# Fitting a nanobody to an exo-alpha-sialidase

A lysine flanked by two arginines marks the last strand of this target, a sequence from a Bacteroidota exo-alpha-sialidase that may represent a single domain. Every structure and binding outcome here came from computation, and nothing was measured.

Target: MPIMINRGKEMLRISPKDSKKIEYSTNQGRTWIVRYSGSSNTGAFSDLMDAGKEILGTTDKGLYYSTNDGRTWICRKRG

Starting nanobody: EVQLVESGGGLVQAGGSLRLSCVASGIGADLDYVAWYRQPPGNERDWVATIVEDETYYADSVKGRFTVSRDNAKNTLYLQMNSLEPEDTATYYCWDIFNRIWGQGTLVTVSS

The two are predicted to dock like this:
Amino acid sequence: MPIMINRGKEMLRISPKDSKKIEYSTNQGRTWIVRYSGSSNTGAFSDLMDAGKEILGTTDKGLYYSTNDGRTWICRKRG
Amino acid sequence: EVQLVESGGGLVQAGGSLRLSCVASGIGADLDYVAWYRQPPGNERDWVATIVEDETYYADSVKGRFTVSRDNAKNTLYLQMNSLEPEDTATYYCWDIFNRIWGQGTLVTVSS
């Protein structure tokens, strides 16, 4: 349900231009830079969740996680 | 359909403890990917804790005071809340991350 999360030093969001992409901001959402360009494997994101050491992402392909602040995503559970 | 029902909320004095329960029911219900959120009066929902299979994660504001545990035989997730502070006053929700289902919430009031 959240499409944006605040991790203190930066914010992460699902790109409003392309839901396959994850963007970050270091200036409180004033500008956004693509961090993850997407792939057919991960699919289109619909939710992001901060789980501390990892971020969870729900996509049309299943549940994915990232341990490197959204730079790469690994399948946790196929949808 | 998966359903989540929270319980265990109530009035407690500062420094006290409460244990919340989140019971999952329905076809395909499990508690492998669940988060606790809370909504203080007049504010947005804040993340509290997450369980992913056997790993647990906590917001900094509750770390060391709150503990998540799971009883798979009862299909129940617990949130043990110790050393409660007035700032912990909120309606607490469990959230099934994969199925994207909220519970109805249980109110915790911490008096000073």
């Amino acid at each position: 349900m959240p499409i944006m999360i605040n991790r203190g030093k930066e914010m992460l969001r699902i790109s409003p231009k392309d839901s396959k992409k994850i963007e970050y901001s270091t200036n409180q959402g004033r500008t956004w830079i693509v961090r993850y360009s997407g792939s057919s494997n991960t699919g289109a994101f619909s939710d992001l969740m901060d789980a501390g050491k990892e971020i969870l992402g729900t996509t049309d392909k299943g549940l994915y996680y990232s341990t490197n602040d959204g730079r790469t995503w690994i399948c946790r559970k196929r949808g | 359909e998966v359903q989540l029902v929270e319980s265990g909320g109530g009035l407690v004095q500062a420094g006290g403890s409460l244990r919340l329960s989140c019971v999952a029911s329905g076809i395909g219900a499990d508690l492998d990917y669940v988060a606790w959120y809370r909504q203080p009066p007049g504010n947005e929902r804040d993340w509290v804790a997450t369980i992913v299979e056997d790993e647990t994660y906590y917001a900094d504001s509750v770390k060391g005071r709150f503990t998540v545990s799971r009883d798979n035989a009862k299909n129940t997730l617990y949130l043990q809340m110790n050393s409660l502070e007035p700032e912990d006053t909120a309606t607490y929700y469990c959230w099934d991350i994969f199925n994207r289902i909220w519970g109805q919430g249980t109110l915790v009031t911490v008096s000073s």

Numbering runs sequentially along each chain, without an antibody scheme. Each candidate was made from the working design, the best so far, and compared with it. Substitutions were always in the binder, and the partners named for them belong to the target.

## p.Glu53Asp, p.Glu55Leu and p.Tyr57Arg

In CDR2, Glu53 grazed target Arg76, Glu55 had no regular partner, and Tyr57 lay against Ala51, Lys53 and Glu54, hydrogen-bonding to the last. Predicted binding was reduced, and the candidate could not be placed reliably. Losing the ring may have mattered, but its effect was not isolated.

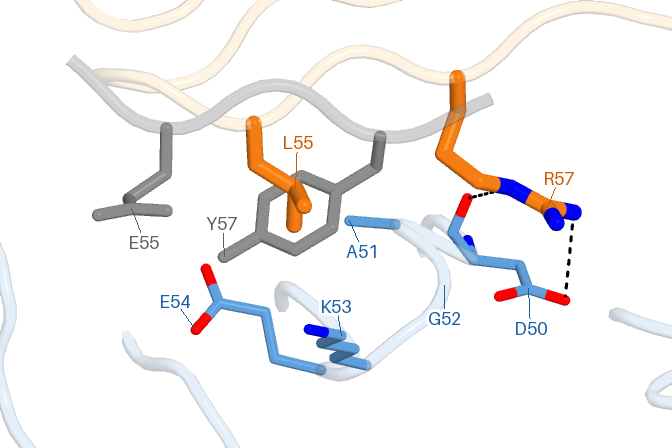
Binder p.Tyr57Arg and p.Glu55Leu near target Asp50 to Glu54, with old side chains gray, new ones orange and target residues blue. Dashes in these pictures mark polar contacts in a single prediction; only those that persist from model to model count as bonds in the text.

## p.Val34Met, p.Glu53Asp and p.Ile97Leu

Val34 in CDR1 made no lasting contact, Glu53 brushed target Arg76, and Ile97 in CDR3 rested on Met49. The set was expected to hurt. The binding geometry became uncertain, leaving no explanation for why such conservative substitutions fared poorly.

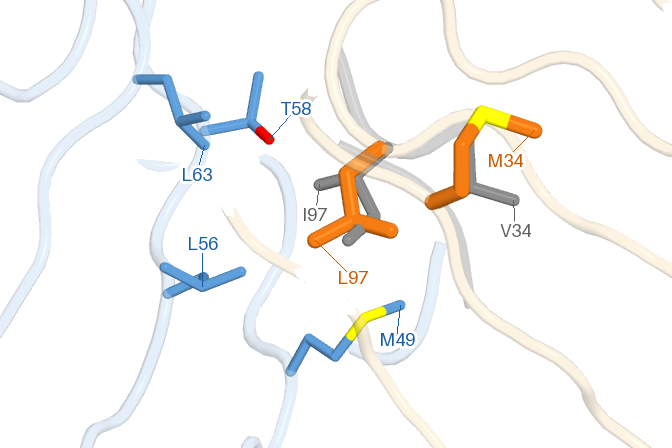
p.Ile97Leu and p.Val34Met, overlaid on the earlier pose, with target Met49, Leu56, Thr58 and Leu63.

## p.Thr50Tyr, p.Trp95Met and p.Arg100His

Thr50 in CDR2 touched target Ala51. In CDR3, Trp95 met Met1, while Arg100 hydrogen-bonded to Ser46 and formed a salt bridge with Asp47. This candidate was inferior by the score and had no dependable pose. Mostly neutral histidine would replace that salt bridge poorly, though any of the three could have been responsible.

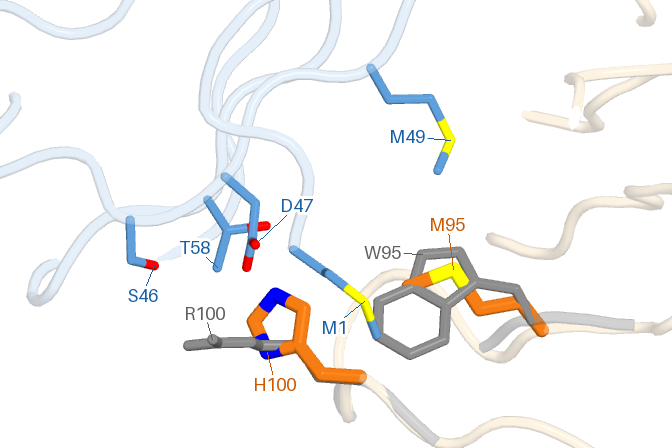
p.Arg100His and p.Trp95Met, overlaid on the earlier pose, with target Met1, Ser46, Asp47 and Met49.

## p.Tyr33Arg

Tyr33 in CDR1 leaned on target Leu63, Arg76 and Lys77. Arginine was predicted to destabilize the complex, and no clear docking emerged. A long cation was probably unwelcome beside two basic residues.

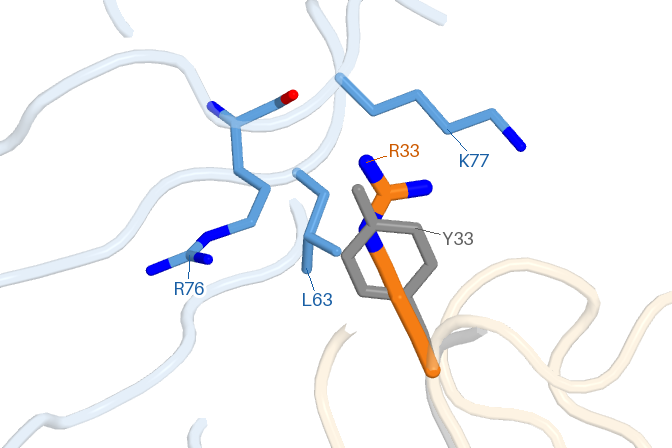
p.Tyr33Arg, overlaid on the earlier pose, with target Leu63, Arg76 and Lys77.

## p.Tyr33Asn

The same tyrosine, against target Leu63, Arg76 and Lys77, became a small amide. Predicted binding improved, and this became the working design.

Asn33 touched only Lys77, and the nanobody shifted. Binder Tyr37 gained a hydrogen bond to target Asp47, while binder Thr50 and Val52 reached target Leu56 and Leu63, respectively. Binder Ala35 and Tyr37 left target Met49, and binder Tyr57 lost its bond to Glu54. Removing bulk may have let the whole face settle differently.

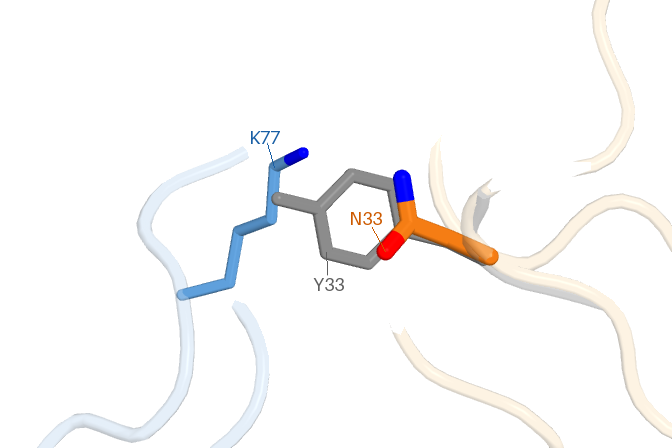
p.Tyr33Asn beside target Lys77, with the old binder overlaid on the new pose.

## p.Tyr57Arg

Tyr57 now covered target Ala51 and Leu56. With arginine there, predicted binding fell sharply and the placement was unreliable. This nonpolar patch probably suited a flat ring better than a flexible, charged chain.

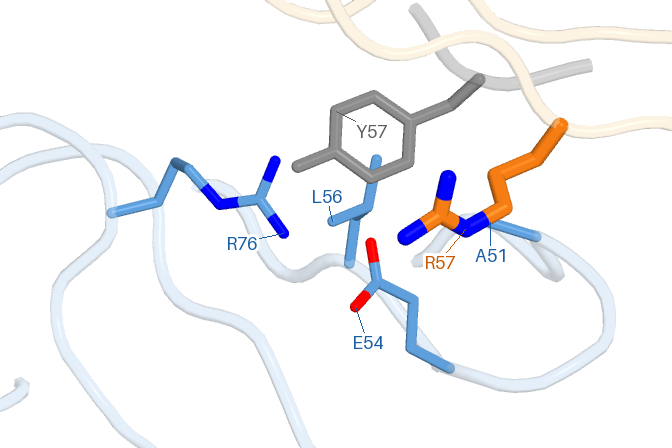
p.Tyr57Arg with target Ala51, Glu54, Leu56 and Arg76.

## p.Glu53Gln, p.Asp54Tyr and p.Tyr57Leu

Glu53 formed a salt bridge with target Lys77, Asp54 skimmed Arg76, and Tyr57 sat on Ala51 and Leu56. The combination was expected to hurt badly, and it yielded no trustworthy pose. It removed two acids near a basic strand along with the ring, and either loss could have contributed.

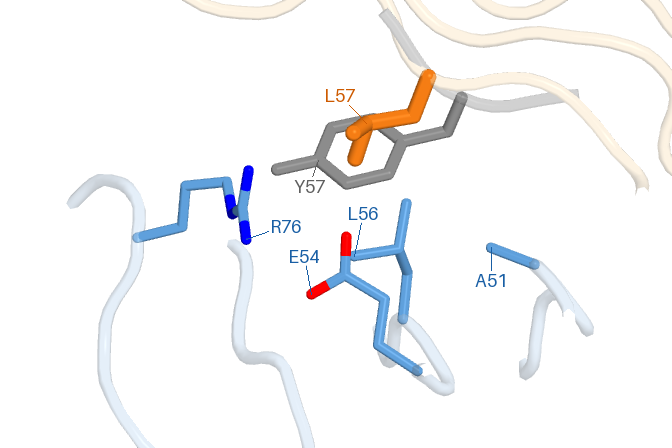
p.Tyr57Leu with target Ala51, Glu54, Leu56 and Arg76.

## p.Ile97Leu, p.Asn99Arg and p.Arg100Lys

In CDR3, Ile97 just reached target Thr58, Asn99 had no steady partner, and Arg100 hydrogen-bonded to the backbone of Thr59. Together the substitutions were predicted to stabilize the complex, and all were kept.

Leu97 lightly touched Met49 and Thr58, Arg99 remained unengaged, and Lys100 bonded to Ser46. Binder Asn33 also gained a hydrogen bond to target Lys77. These polar contacts may explain the gain, which no single substitution could claim.

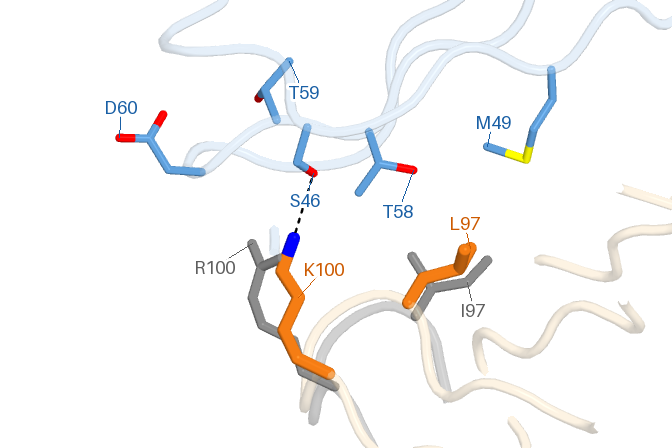
p.Arg100Lys and p.Ile97Leu with target Ser46, Met49, Thr58 and Thr59.

## p.Val52Ala, p.Tyr58Ile and p.Phe98Tyr

Val52 contacted target Leu63 and Lys77, its CDR2 neighbor Tyr58 grazed Asp50 and Ala51, and Phe98 in CDR3 spanned Gly62, Leu63, Lys77 and Gly79. The candidate was far inferior by the score, with its position unresolved. Shrinking the valine and adding a hydroxyl to the ring could each have disturbed the packing around Leu63.

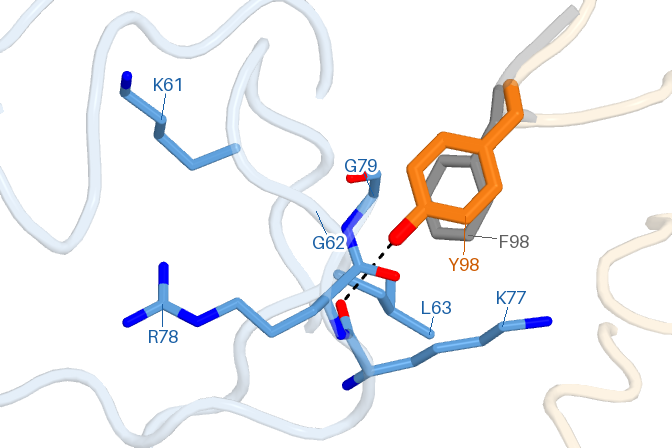
p.Phe98Tyr with target Gly62, Leu63 and Lys77 to Gly79.

## p.Glu53Leu, p.Glu55Arg and p.Lys100Thr

Glu53 lay along target Lys77, Glu55 brushed Arg76, and Lys100 bonded to Ser46. Predicted binding was greatly reduced, and no convincing complex was modelled. Making CDR2 more positive opposite a basic strand was a plausible cause, though the lysine was lost too.

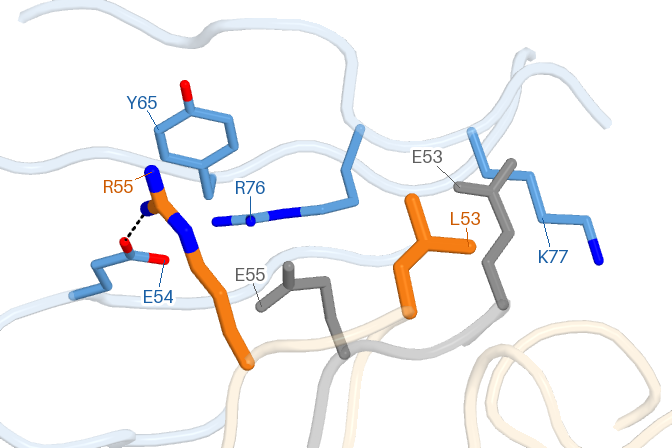
p.Glu55Arg and p.Glu53Leu with target Glu54, Tyr65, Arg76 and Lys77.

## p.Val34Met, p.Tyr58Phe and p.Ala59Lys

Val34 still lacked a partner. In CDR2, Tyr58 and Ala59 both skimmed target Asp50, and Tyr58 also Ala51. This set was expected to help and was carried forward. The contacts stayed the same and did not explain the gain, although Lys59 may have offered some attraction to Asp50.

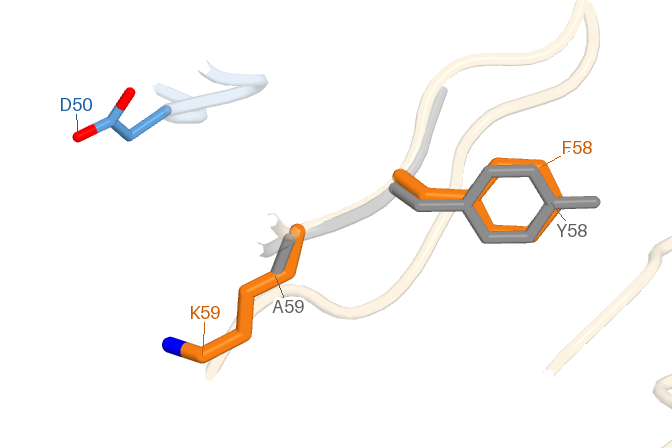
p.Tyr58Phe and p.Ala59Lys near target Asp50.

## p.Phe98Leu

Phe98 lay across target Gly62, Leu63, Lys77, Arg78 and Gly79. Leucine reduced predicted binding. It retained only the two glycines, and new contacts from binder Val52 to target Arg76 and binder Leu97 to target Met49 did not compensate. The broad ring apparently bridged the two strands better.

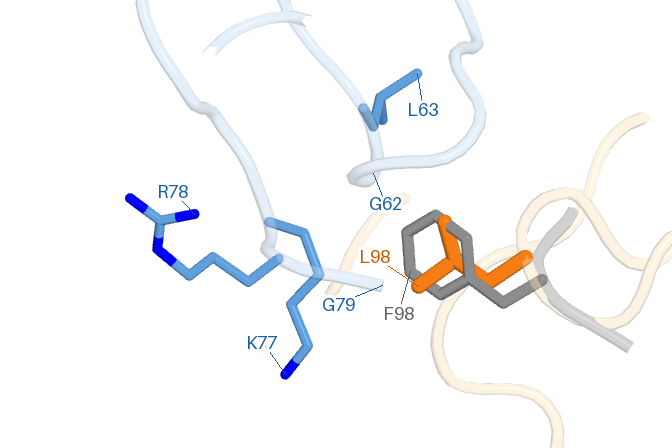
p.Phe98Leu with target Gly62, Leu63 and Lys77 to Gly79.

## p.Val52Ala, p.Glu53Phe and p.Phe98Leu

Val52 touched target Leu63 and Lys77 and made a backbone hydrogen bond to Arg76. Glu53 formed salt bridges with Arg76 and Lys77, and Phe98 spanned its two strands. The trio was predicted to destabilize the complex severely, and the pose was uncertain. Losing the acid and trimming the valine probably compounded the cost of leucine.

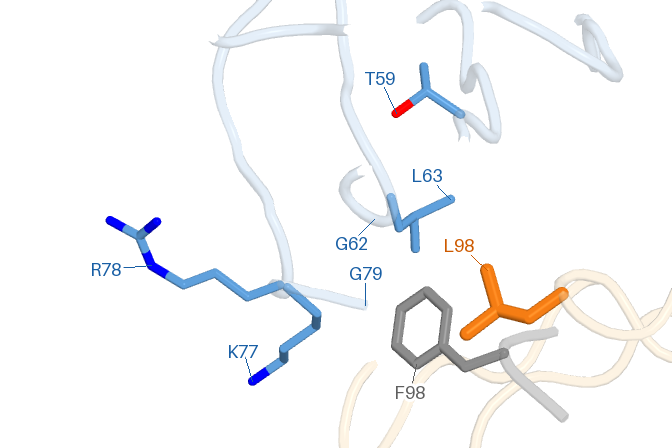
p.Phe98Leu with target Thr59, Gly62, Leu63 and Lys77 to Gly79.

## p.Glu53Asp

Glu53, paired with both target Arg76 and Lys77, was shortened by one methylene. The candidate was superior by the score and became the working design.

Asp53 kept only the Lys77 salt bridge, while binder Asn33 added packing against that lysine. The shorter acid may have allowed a closer fit. It had also appeared in two inferior candidates, so its value seemed to depend on the pose or the accompanying substitutions.

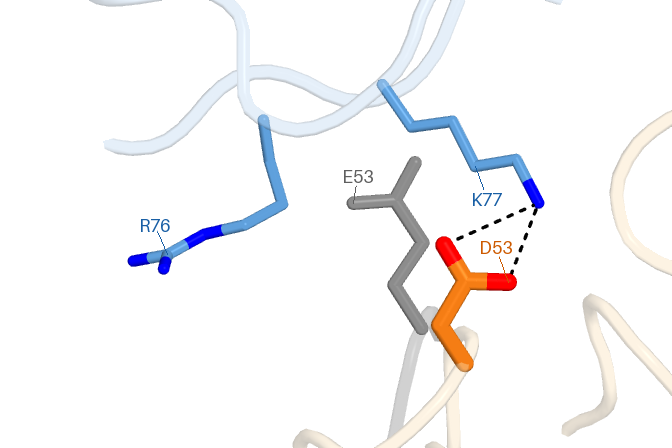
p.Glu53Asp with target Arg76 and Lys77.

## p.Asn33Phe

Asn33 both hydrogen-bonded to target Lys77 and rested against it. With phenylalanine, predicted binding dropped steeply. The ring touched Leu63 and Lys77 but could not make the hydrogen bond, and binder Phe98 lost its contact with Leu63. Like the original tyrosine, it may have been too bulky here.

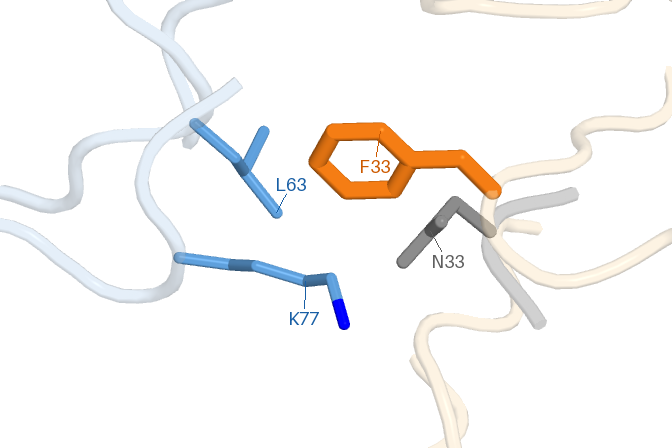
p.Asn33Phe with target Leu63 and Lys77.

## p.Asp53Gly, p.Tyr57Gln and p.Lys100Gly

Asp53 held its salt bridge to target Lys77, Tyr57 covered Leu56 and hydrogen-bonded to Arg76, and Lys100 grazed Ser46 and Thr58. These substitutions were expected to hurt greatly, and left the docking in doubt. The acid and the ring were the likeliest losses, though two glycines may also have loosened the loops.

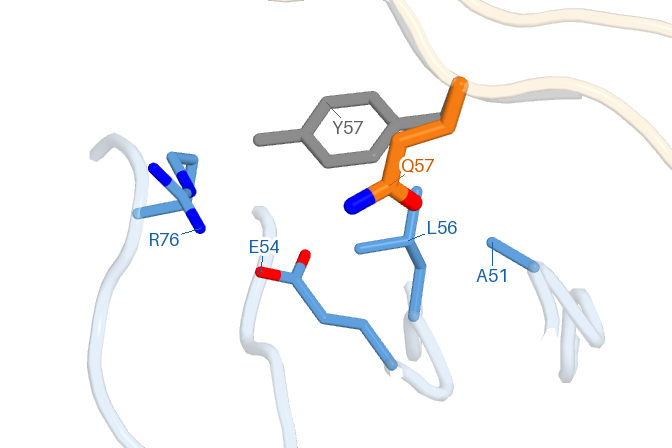
p.Tyr57Gln, overlaid on the earlier pose, with target Ala51, Glu54, Leu56 and Arg76.

## What this target wants from a binder

The best design combined p.Tyr33Asn, p.Val34Met, p.Glu53Asp, p.Tyr58Phe, p.Ala59Lys, p.Ile97Leu, p.Asn99Arg and p.Arg100Lys. Its predicted binding was greatly improved over the start, and its interface was modelled with confidence.

Final nanobody: EVQLVESGGGLVQAGGSLRLSCVASGIGADLDNMAWYRQPPGNERDWVATIVDDETYFKDSVKGRFTVSRDNAKNTLYLQMNSLEPEDTATYYCWDLFRKIWGQGTLVTVSS

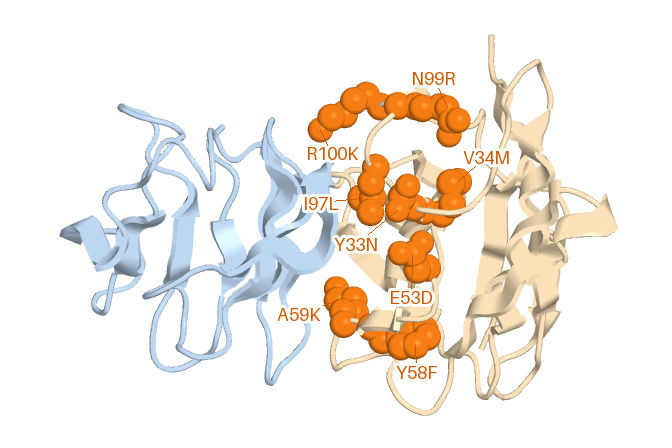
The final complex, with the target pale blue, the binder pale orange and side chains that differ from the start as orange spheres.

The predictions favored surrounding target Lys77 with a small hydrogen-bonding amide at binder position 33, a short acid at 53 and phenylalanine at 98, whose ring also covered target Gly62, Leu63, Arg78 and Gly79. They also favored tyrosine at binder position 57, lying on target Leu56 and bonding to Arg76.

Binder Thr50 and Val52 completed the packing over target Leu56 and Leu63, though neither was tested alone. From the framework, Tyr37 bonded to target Asp47, Trp47 covered target Met49 to Ala51, and Lys63 bonded to the backbone of target Ala51.

The clearest things to avoid, by prediction, were bulky or positive side chains at binder position 33, arginine at 57 and leucine in place of the ring at 98. Every candidate that removed the acid at 53 was also inferior by the score, although each carried other substitutions.